The binder covered a patch on a thioredoxin family protein from Gammaproteobacteria, formed by the face of a helix and the loops beside it. This surface mixed nonpolar side chains with charged ones, most of them positive.

Target sequence: MRIVEHLGQIEQTITEHRIVLLYVQAPNCGVCRVFLERVQGMEADFDDVQFIQANIADVPNIAGRFHVLTAPAVLVFLSGKEIYRGARYLKLDEIKEVLQDCQGV

Starting binder, a 70-residue minibinder: SNLSPEQVAILIEDRIEAQGTYGDRVLEKLVDYMERELPGALAFLRKILRMVQNGASDEEILREFDRALQ

A model of the two together, with the target as the first chain:
């Protein structure tokens, strides 16, 4: 899963790709490591989705830009528009359903 | 007065992090458990929190999660 270190990279990705999953994590977050592995496990099943990850420590203005209040967070963008978010205890089946729905449009 | 299952899970995470003695499998089982959204989760998670607070071993905690996830 591609690591982004600047807000501009995130904005460019959202603009350039039809379906984007943004995974936001934070330092000192044990469940972030667990969920990262599980979200990465989806990547091979969704080859038309651009998966990117960012750490708040590396991209400090991401929380303000996307209103991310707790980590980990998943945001899904379709044609540049945020259509889904989940935070902390992520619902993997829900995320898969959202990505599948995006593929069907 | 009552915490949600998610709020108790966060307390468990904070205690595990502060103690630094638990392996990743405890967090993995906590995540697996939370995803199931089982009835009675609050009481079970409070039991887990007390076990962590009292210094229960990884094996003891994993056994409780395994029993609950059956």
């Amino acid at each position: 899963m591609r690591i982004v270190e600047h807000l501009g990279q995130i904005e460019q990705t959202i603009t350039e790709h039809r379906i984007v999953l943004l995974y936001v994590q934070a330092p000192n977050c044990g469940v972030c490591r667990v969920f990262l592995e599980r979200v990465q496990g989806m990547e091979a099943d969704f080859d038309d989705v651009q998966f990117i990850q960012a750490n708040i420590a590396d991209v400090p203005n991401i929380a303000g830009r996307f209103h991310v209040l707790t980590a980990p967070a998943v945001l899904v963008f379709l044609s540049g528009k945020e259509i889904y978010r989940g935070a902390r205890y992520l619902k993997l089946d829900e995320i898969k359903e959202v990505l599948q729905d995006c593929q069907g449009v | 007065s009552n915490l949600s299952p998610e709020q108790v899970a966060i307390l468990i995470e904070d205690r595990i992090e502060a103690q630094g003695t638990y392996g990743d499998r405890v967090l993995e089982k906590l995540v697996d458990y939370m995803e199931r959204e089982l009835p009675g989760a609050l009481a079970f998670l409070r039991k887990i929190l007390r076990m962590v607070q009292n210094g229960a071993s990884d094996e003891e905690i994993l056994r409780e999660f395994d029993r609950a996830l059956q």

The binder's first helix lay against the target's Val31, Arg88 and Tyr89, while its second ran along the target's Gly30, Arg33, Val34, Phe35 and Arg38. All structures and changes in binding described here were predicted by computation, and none was measured. Each design added mutations to the current lead, initially the starting binder, and was ranked against it.

## Design 1: positions 13 and 37

Changing glutamate 13 to lysine and glutamate 37 to lysine made the design rank worse. These binder glutamates had formed salt bridges with the target's Arg88 and Lys91, respectively, and the variant could not be placed reliably. Like-charge repulsion was a plausible cause, though the two mutations could not be judged separately.

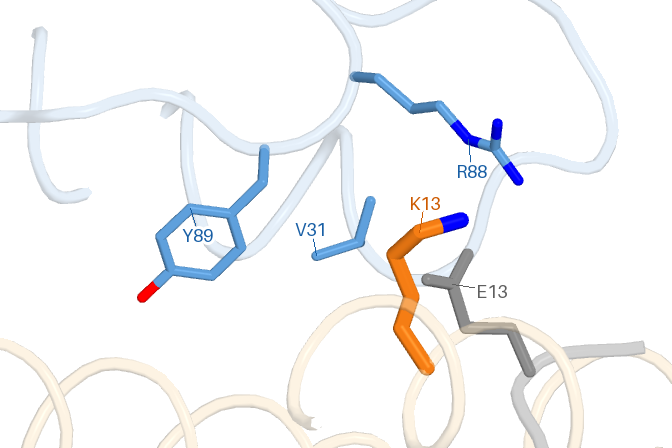
Glutamate 13 to lysine, with the old side chain in gray, the new one in orange, and the target's Val31, Arg88 and Tyr89 in blue. In every panel, a dashed line is a polar contact in that particular model; the text goes by what most predictions agree on, which may be fewer bonds.

## Design 2: positions 15 and 28

With arginine 15 to glutamine and glutamate 28 to valine, the design ranked better and became the current lead. Binder position 15 made no lasting target contact in either form. Val28 kept the glutamate's contact with the target's Val34 while removing a negative charge near the target's Glu37. That relief may have helped, although neither mutation was tried alone.

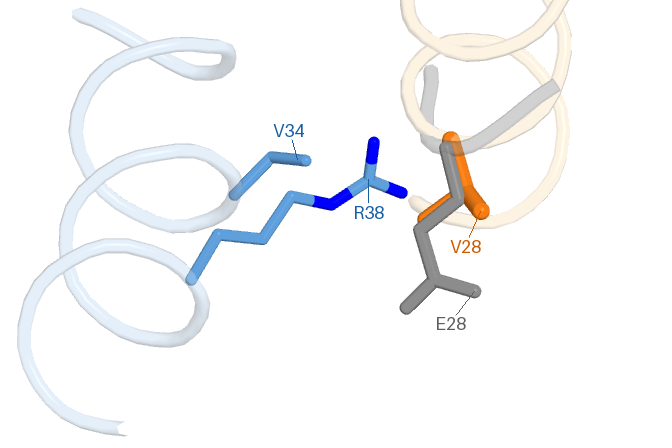
Glutamate 28 to valine, beside the target's Val34 and Arg38.

## Design 3: position 9

Alanine 9 to valine ranked far worse. The binder's alanine had rested against the target's Tyr89, whereas the valine variant had no dependable binding position. A side chain that branches next to the backbone may have fitted poorly against the ring.

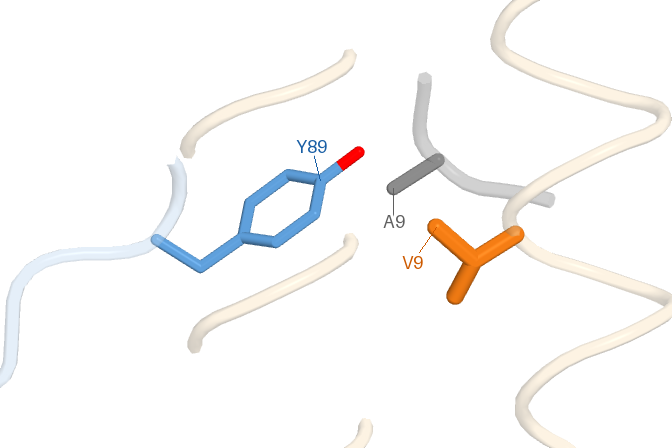
Alanine 9 to valine, next to the target's Tyr89.

## Design 4: positions 14 and 30

Aspartate 14 to glycine, combined with leucine 30 to tryptophan, ranked far worse. The binder's Asp14 had no regular partner on the target, and its Leu30 only grazed the target's Tyr89. The variant's placement was uncertain. Glycine could have loosened the first helix, or tryptophan could have crowded the interface.

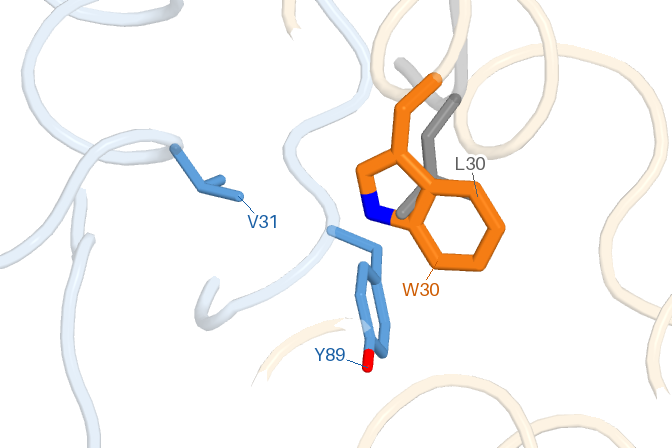
Leucine 30 to tryptophan, with the target's Val31 and Tyr89.

## Design 5: position 13

On its own, glutamate 13 to lysine ranked far worse. The binder's glutamate had touched the target's Val31, hydrogen-bonded to its Tyr89 and paired with its Arg88. With lysine, no trustworthy complex emerged, suggesting that a positive charge was unwelcome so near the arginine.

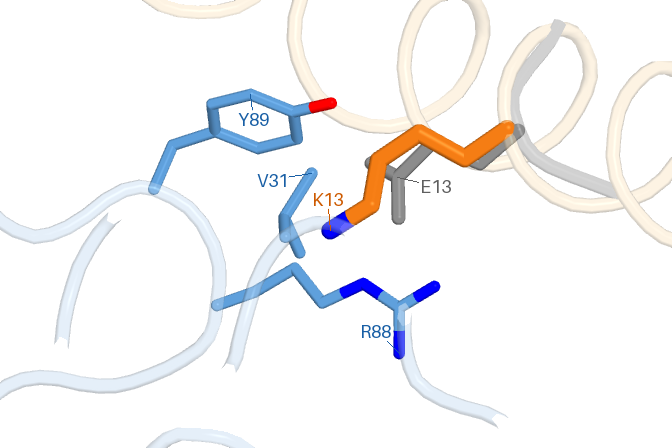
Glutamate 13 to lysine, overlaid on the earlier design's pose, with the target's Val31, Arg88 and Tyr89.

## Design 6: position 13

Glutamate 13 to isoleucine ranked far better, giving a new current lead. Isoleucine gave up the salt bridge and hydrogen bond but stayed against the target's Val31 and Tyr89, which probably suited a nonpolar neighbor.

Other contacts shifted too. The binder's Asp14 took over the pairing with the target's Arg88, Glu6 replaced Glu37 as the partner of the target's Lys91, and Ile10 met the target's Tyr89. The binder's Glu35 no longer sat close to the target's like-charged Asp93, and the two chains' Val31 residues parted. A salt bridge can evidently be worth trading when a neighbor can supply another.

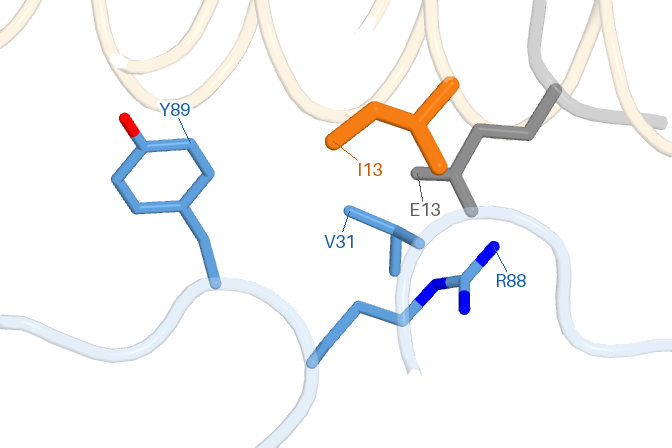
Glutamate 13 to isoleucine, among the target's Val31, Arg88 and Tyr89.

## Design 7: position 34

Mutating methionine 34 to arginine produced a design that ranked far worse. The binder's methionine had lain against the target's Tyr89, and the variant found no convincing position. Arginine probably brought a charge where a flexible, nonpolar chain fitted more comfortably.

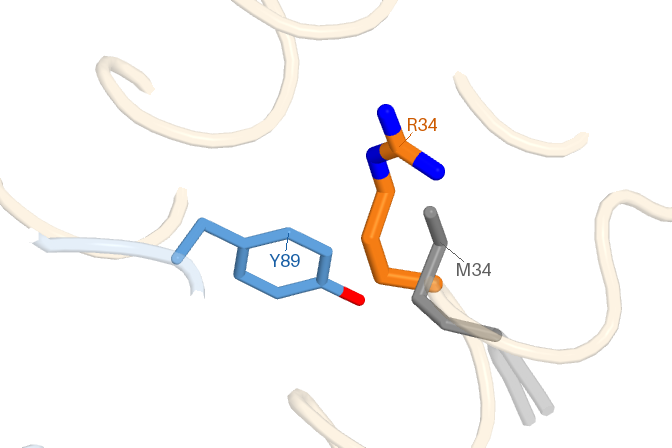
Methionine 34 to arginine, beside the target's Tyr89.

## Design 8: position 58

Aspartate 58 to glutamate ranked better and was carried forward. Neither residue, in the binder's fourth helix, touched the target consistently, so the contacts did not explain the gain.

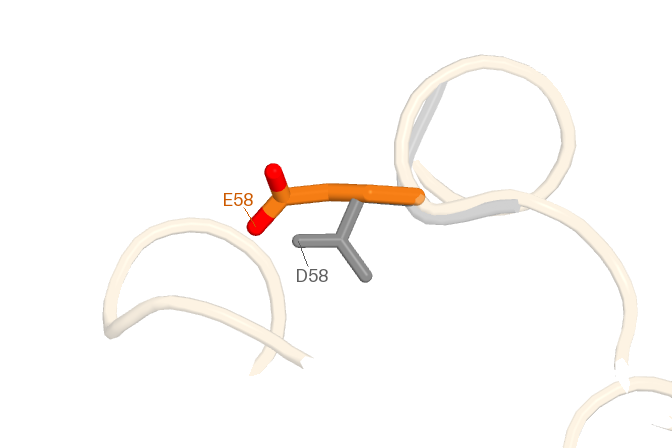
Aspartate 58 to glutamate, with no target residue near enough to draw.

## Design 9: positions 6 and 10

The pairing of glutamate 6 to alanine with isoleucine 10 to alanine ranked far worse. The binder's Glu6 had touched the target's Tyr89 and formed a salt bridge with its Lys91, while Ile10 had leaned on the target's Arg88 and Tyr89. The alanines kept only glancing contacts, suggesting that at least one of the longer side chains was needed to reach this loop.

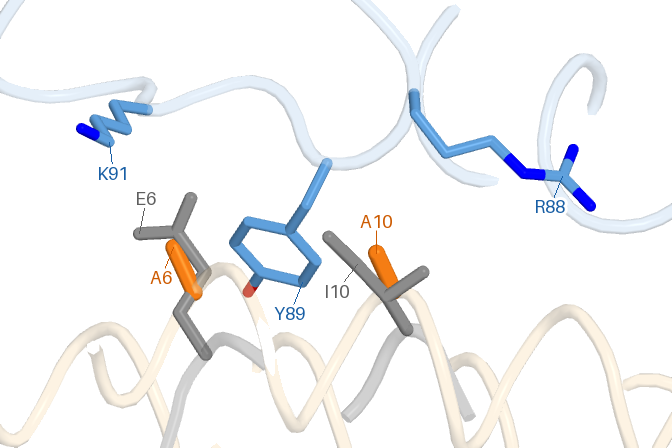
Glutamate 6 to alanine and isoleucine 10 to alanine, facing the target's Arg88, Tyr89 and Lys91.

## Design 10: position 27

Leucine 27 to lysine ranked far worse. The binder's leucine had covered the target's Gly30 and Val31, but the lysine variant could not be positioned with any certainty. Those residues offer no countercharge, so burying lysine there was probably costly.

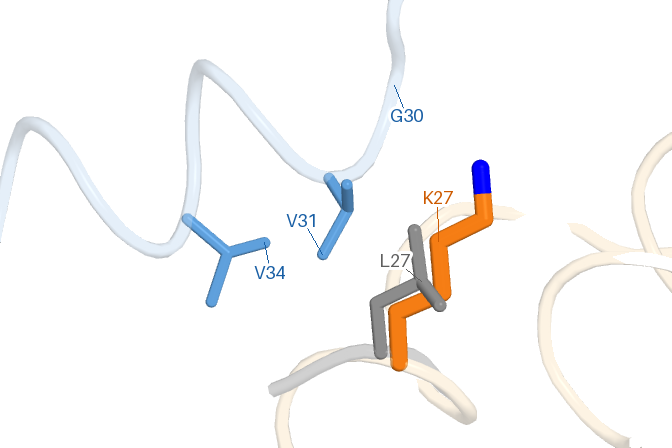
Leucine 27 to lysine, by the target's Gly30, Val31 and Val34.

## Design 11: position 9

With alanine 9 to isoleucine, the design ranked worse. Like alanine, isoleucine touched the target's Tyr89. Both branched replacements had now lost to alanine, hinting at a tight space, though the contacts did not show why the larger one did less harm.

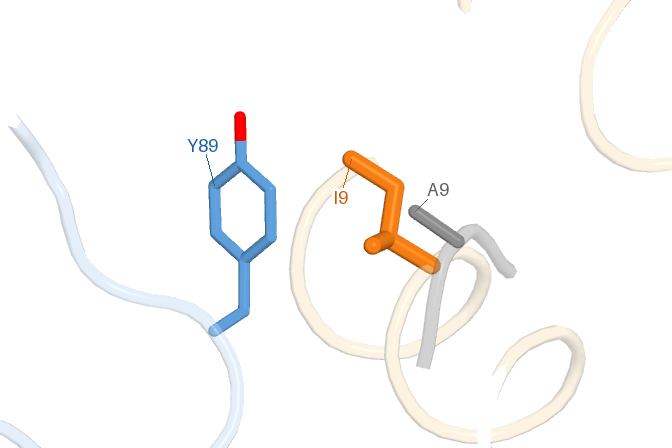
Alanine 9 to isoleucine, against the target's Tyr89.

## Design 12: position 69

Leucine 69 to methionine left the ranking about the same and was not kept. This mild swap in the binder's fourth helix involved no lasting target contact before or after.

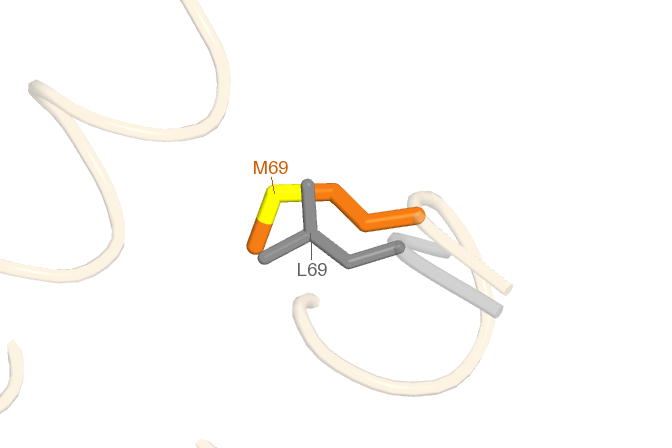
Leucine 69 to methionine, with no target residue close enough to show.

## Design 13: positions 27 and 35

Together, leucine 27 to isoleucine and glutamate 35 to leucine ranked far worse. In the current lead, Leu27 met the target's Gly30 and Val31, and Glu35 formed a salt bridge with the target's Arg38. The variant had no reliable placement, which could have reflected the altered shape, the missing charge or both.

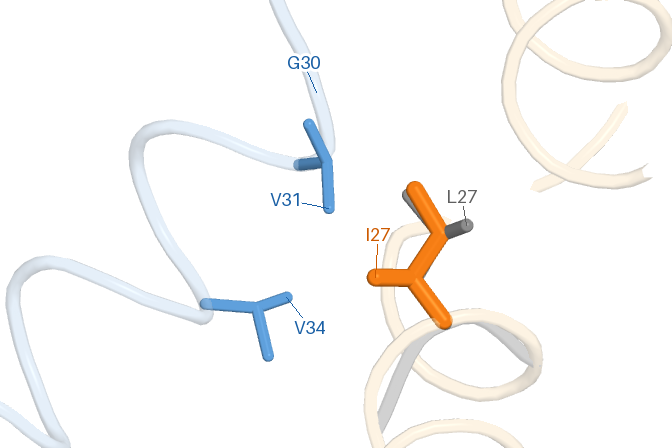
Leucine 27 to isoleucine, overlaid on the earlier design's pose, with the target's Gly30, Val31 and Val34.

## Design 14: positions 10 and 31

A design carrying isoleucine 10 to alanine and valine 31 to tyrosine ranked far worse. Ala10 merely brushed the target's Arg88 and Tyr89, where isoleucine had sat firmly. The binder's Tyr31 kept valine's contacts with the target's Val34 and Phe35 and also reached its Val31, Arg38 and Tyr89. The binder's Asp24 and Leu27 newly met the target's Val34 as well. Wider contact thus did not ensure stronger predicted binding: the ring may have been too bulky, or the loss of Ile10 may have outweighed it.

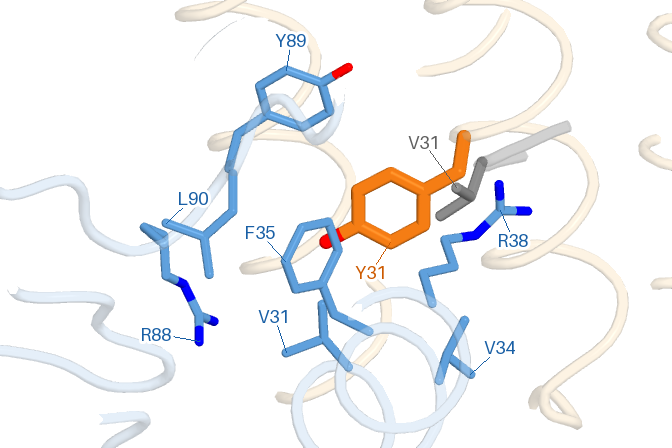
Valine 31 to tyrosine, among target residues including Val31, Val34, Phe35, Arg38 and Tyr89.

## Design 15: positions 27 and 42

Leucine 27 to tyrosine plus leucine 42 to proline ranked better and became the current lead. Like leucine, Tyr27 covered the target's Gly30 and Val31. Position 42, in the binder's third helix, made no steady contact either way, and the binder's Glu6 lost its salt bridge with the target's Lys91. A flat ring may have suited the surface left open by glycine, but its effect could not be separated from the proline's.

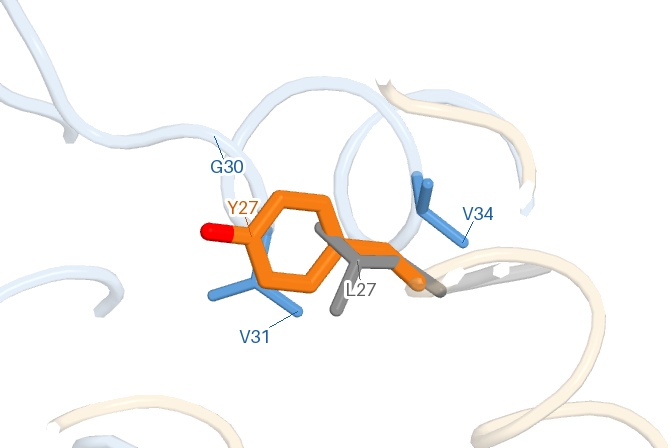
Leucine 27 to tyrosine, with the target's Gly30, Val31 and Val34.

## Design 16: positions 6 and 13

Glutamate 6 to alanine with isoleucine 13 to valine ranked far worse. The binder's Glu6 had touched the target's Tyr89 and Lys91, and Ile13 the target's Val31 and Tyr89. Shortening both left the complex poorly defined, perhaps because too little remained against the tyrosine.

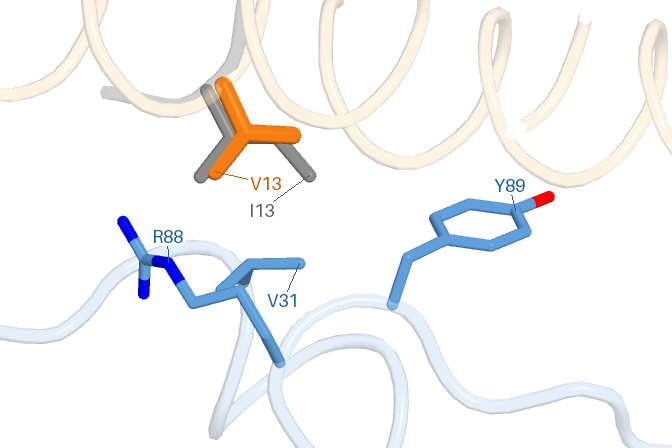
Isoleucine 13 to valine, near the target's Val31, Arg88 and Tyr89.

## Design 17: positions 27 and 31

After tyrosine 27 to serine and valine 31 to phenylalanine, the design ranked far worse. The binder's Tyr27 had covered the target's Gly30 and Val31, and the binder's Val31 had met the target's Val34 and Phe35. No credible arrangement was found for the variant. Serine may have left a gap, or phenylalanine may have been too large.

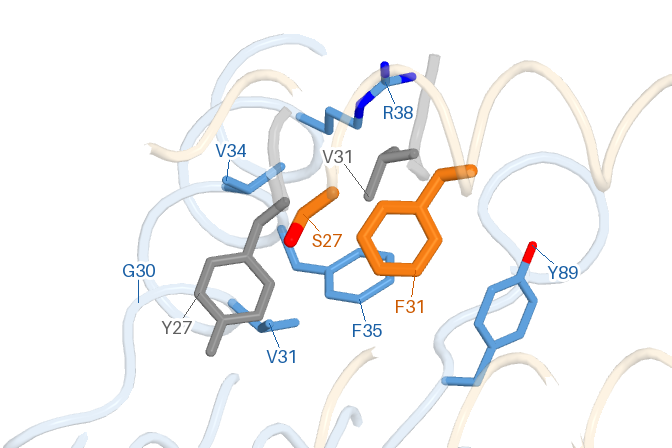
Valine 31 to phenylalanine and tyrosine 27 to serine, with target residues including Gly30, Val31, Val34 and Phe35.

## Design 18: position 23

Glycine 23 to serine ranked better and was kept. This binder loop position had no persistent target contact in either form, and the binder's Ile13 lost its contact with the target's Tyr89. The contacts did not account for the improvement.

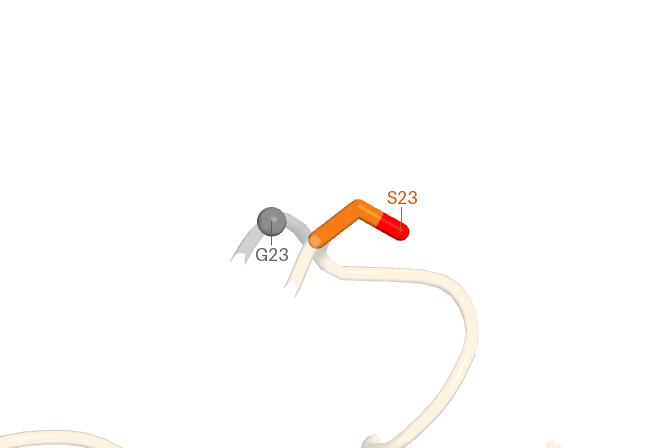
Glycine 23 to serine, with no target residue within drawing range.

## The final design

Design 18 was the best overall and ranked far better than the start, with a confidently predicted interface. It carried Ile13, Gln15, Ser23, Tyr27, Val28, Pro42 and Glu58.

Final binder: SNLSPEQVAILIIDQIEAQGTYSDRVYVKLVDYMERELPGAPAFLRKILRMVQNGASEEEILREFDRALQ

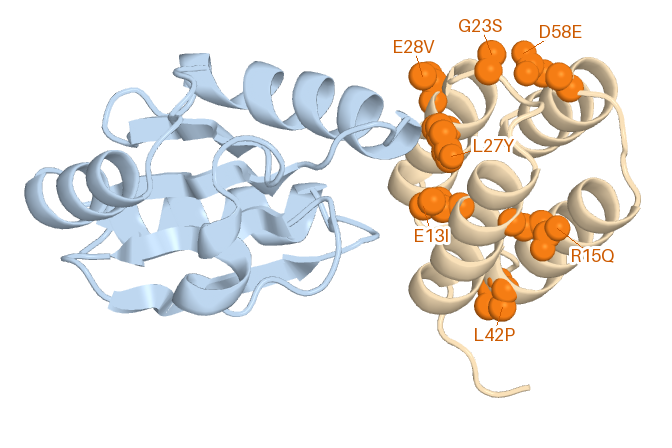
The whole final complex, with the target in pale blue, the binder in pale orange and side chains that differ from the start as orange spheres.

## What the target wanted from a binder

The predictions favored a nonpolar center bordered by acidic residues. On the binder, that meant isoleucine at 13 against the target's Val31, with small Ala9, larger Ile10 and flexible Met34 around the target's Tyr89. Along the target's helix, they favored leucine or tyrosine at binder position 27 and valines at 28 and 31, though the support for tyrosine and both valines came from paired mutations.

At the border of the final model, the binder's Asp14 and Glu17 paired with the target's Arg88, Asp24 with its Arg33, and Asp32 with its Arg38. The binder's Glu6 lay against the target's Tyr89 and Lys91. Acids probably did not suit every edge, since the binder's Glu35 and Glu37 ended up near the target's Asp93.

The predictions argued against positive charges at binder positions 13, 27 and 34, and against valine or isoleucine at 9. Less certainly, because these changes always came with another, they also disfavored trimming positions 6, 10, 13 or 27 and placing aromatic rings at 30 or 31.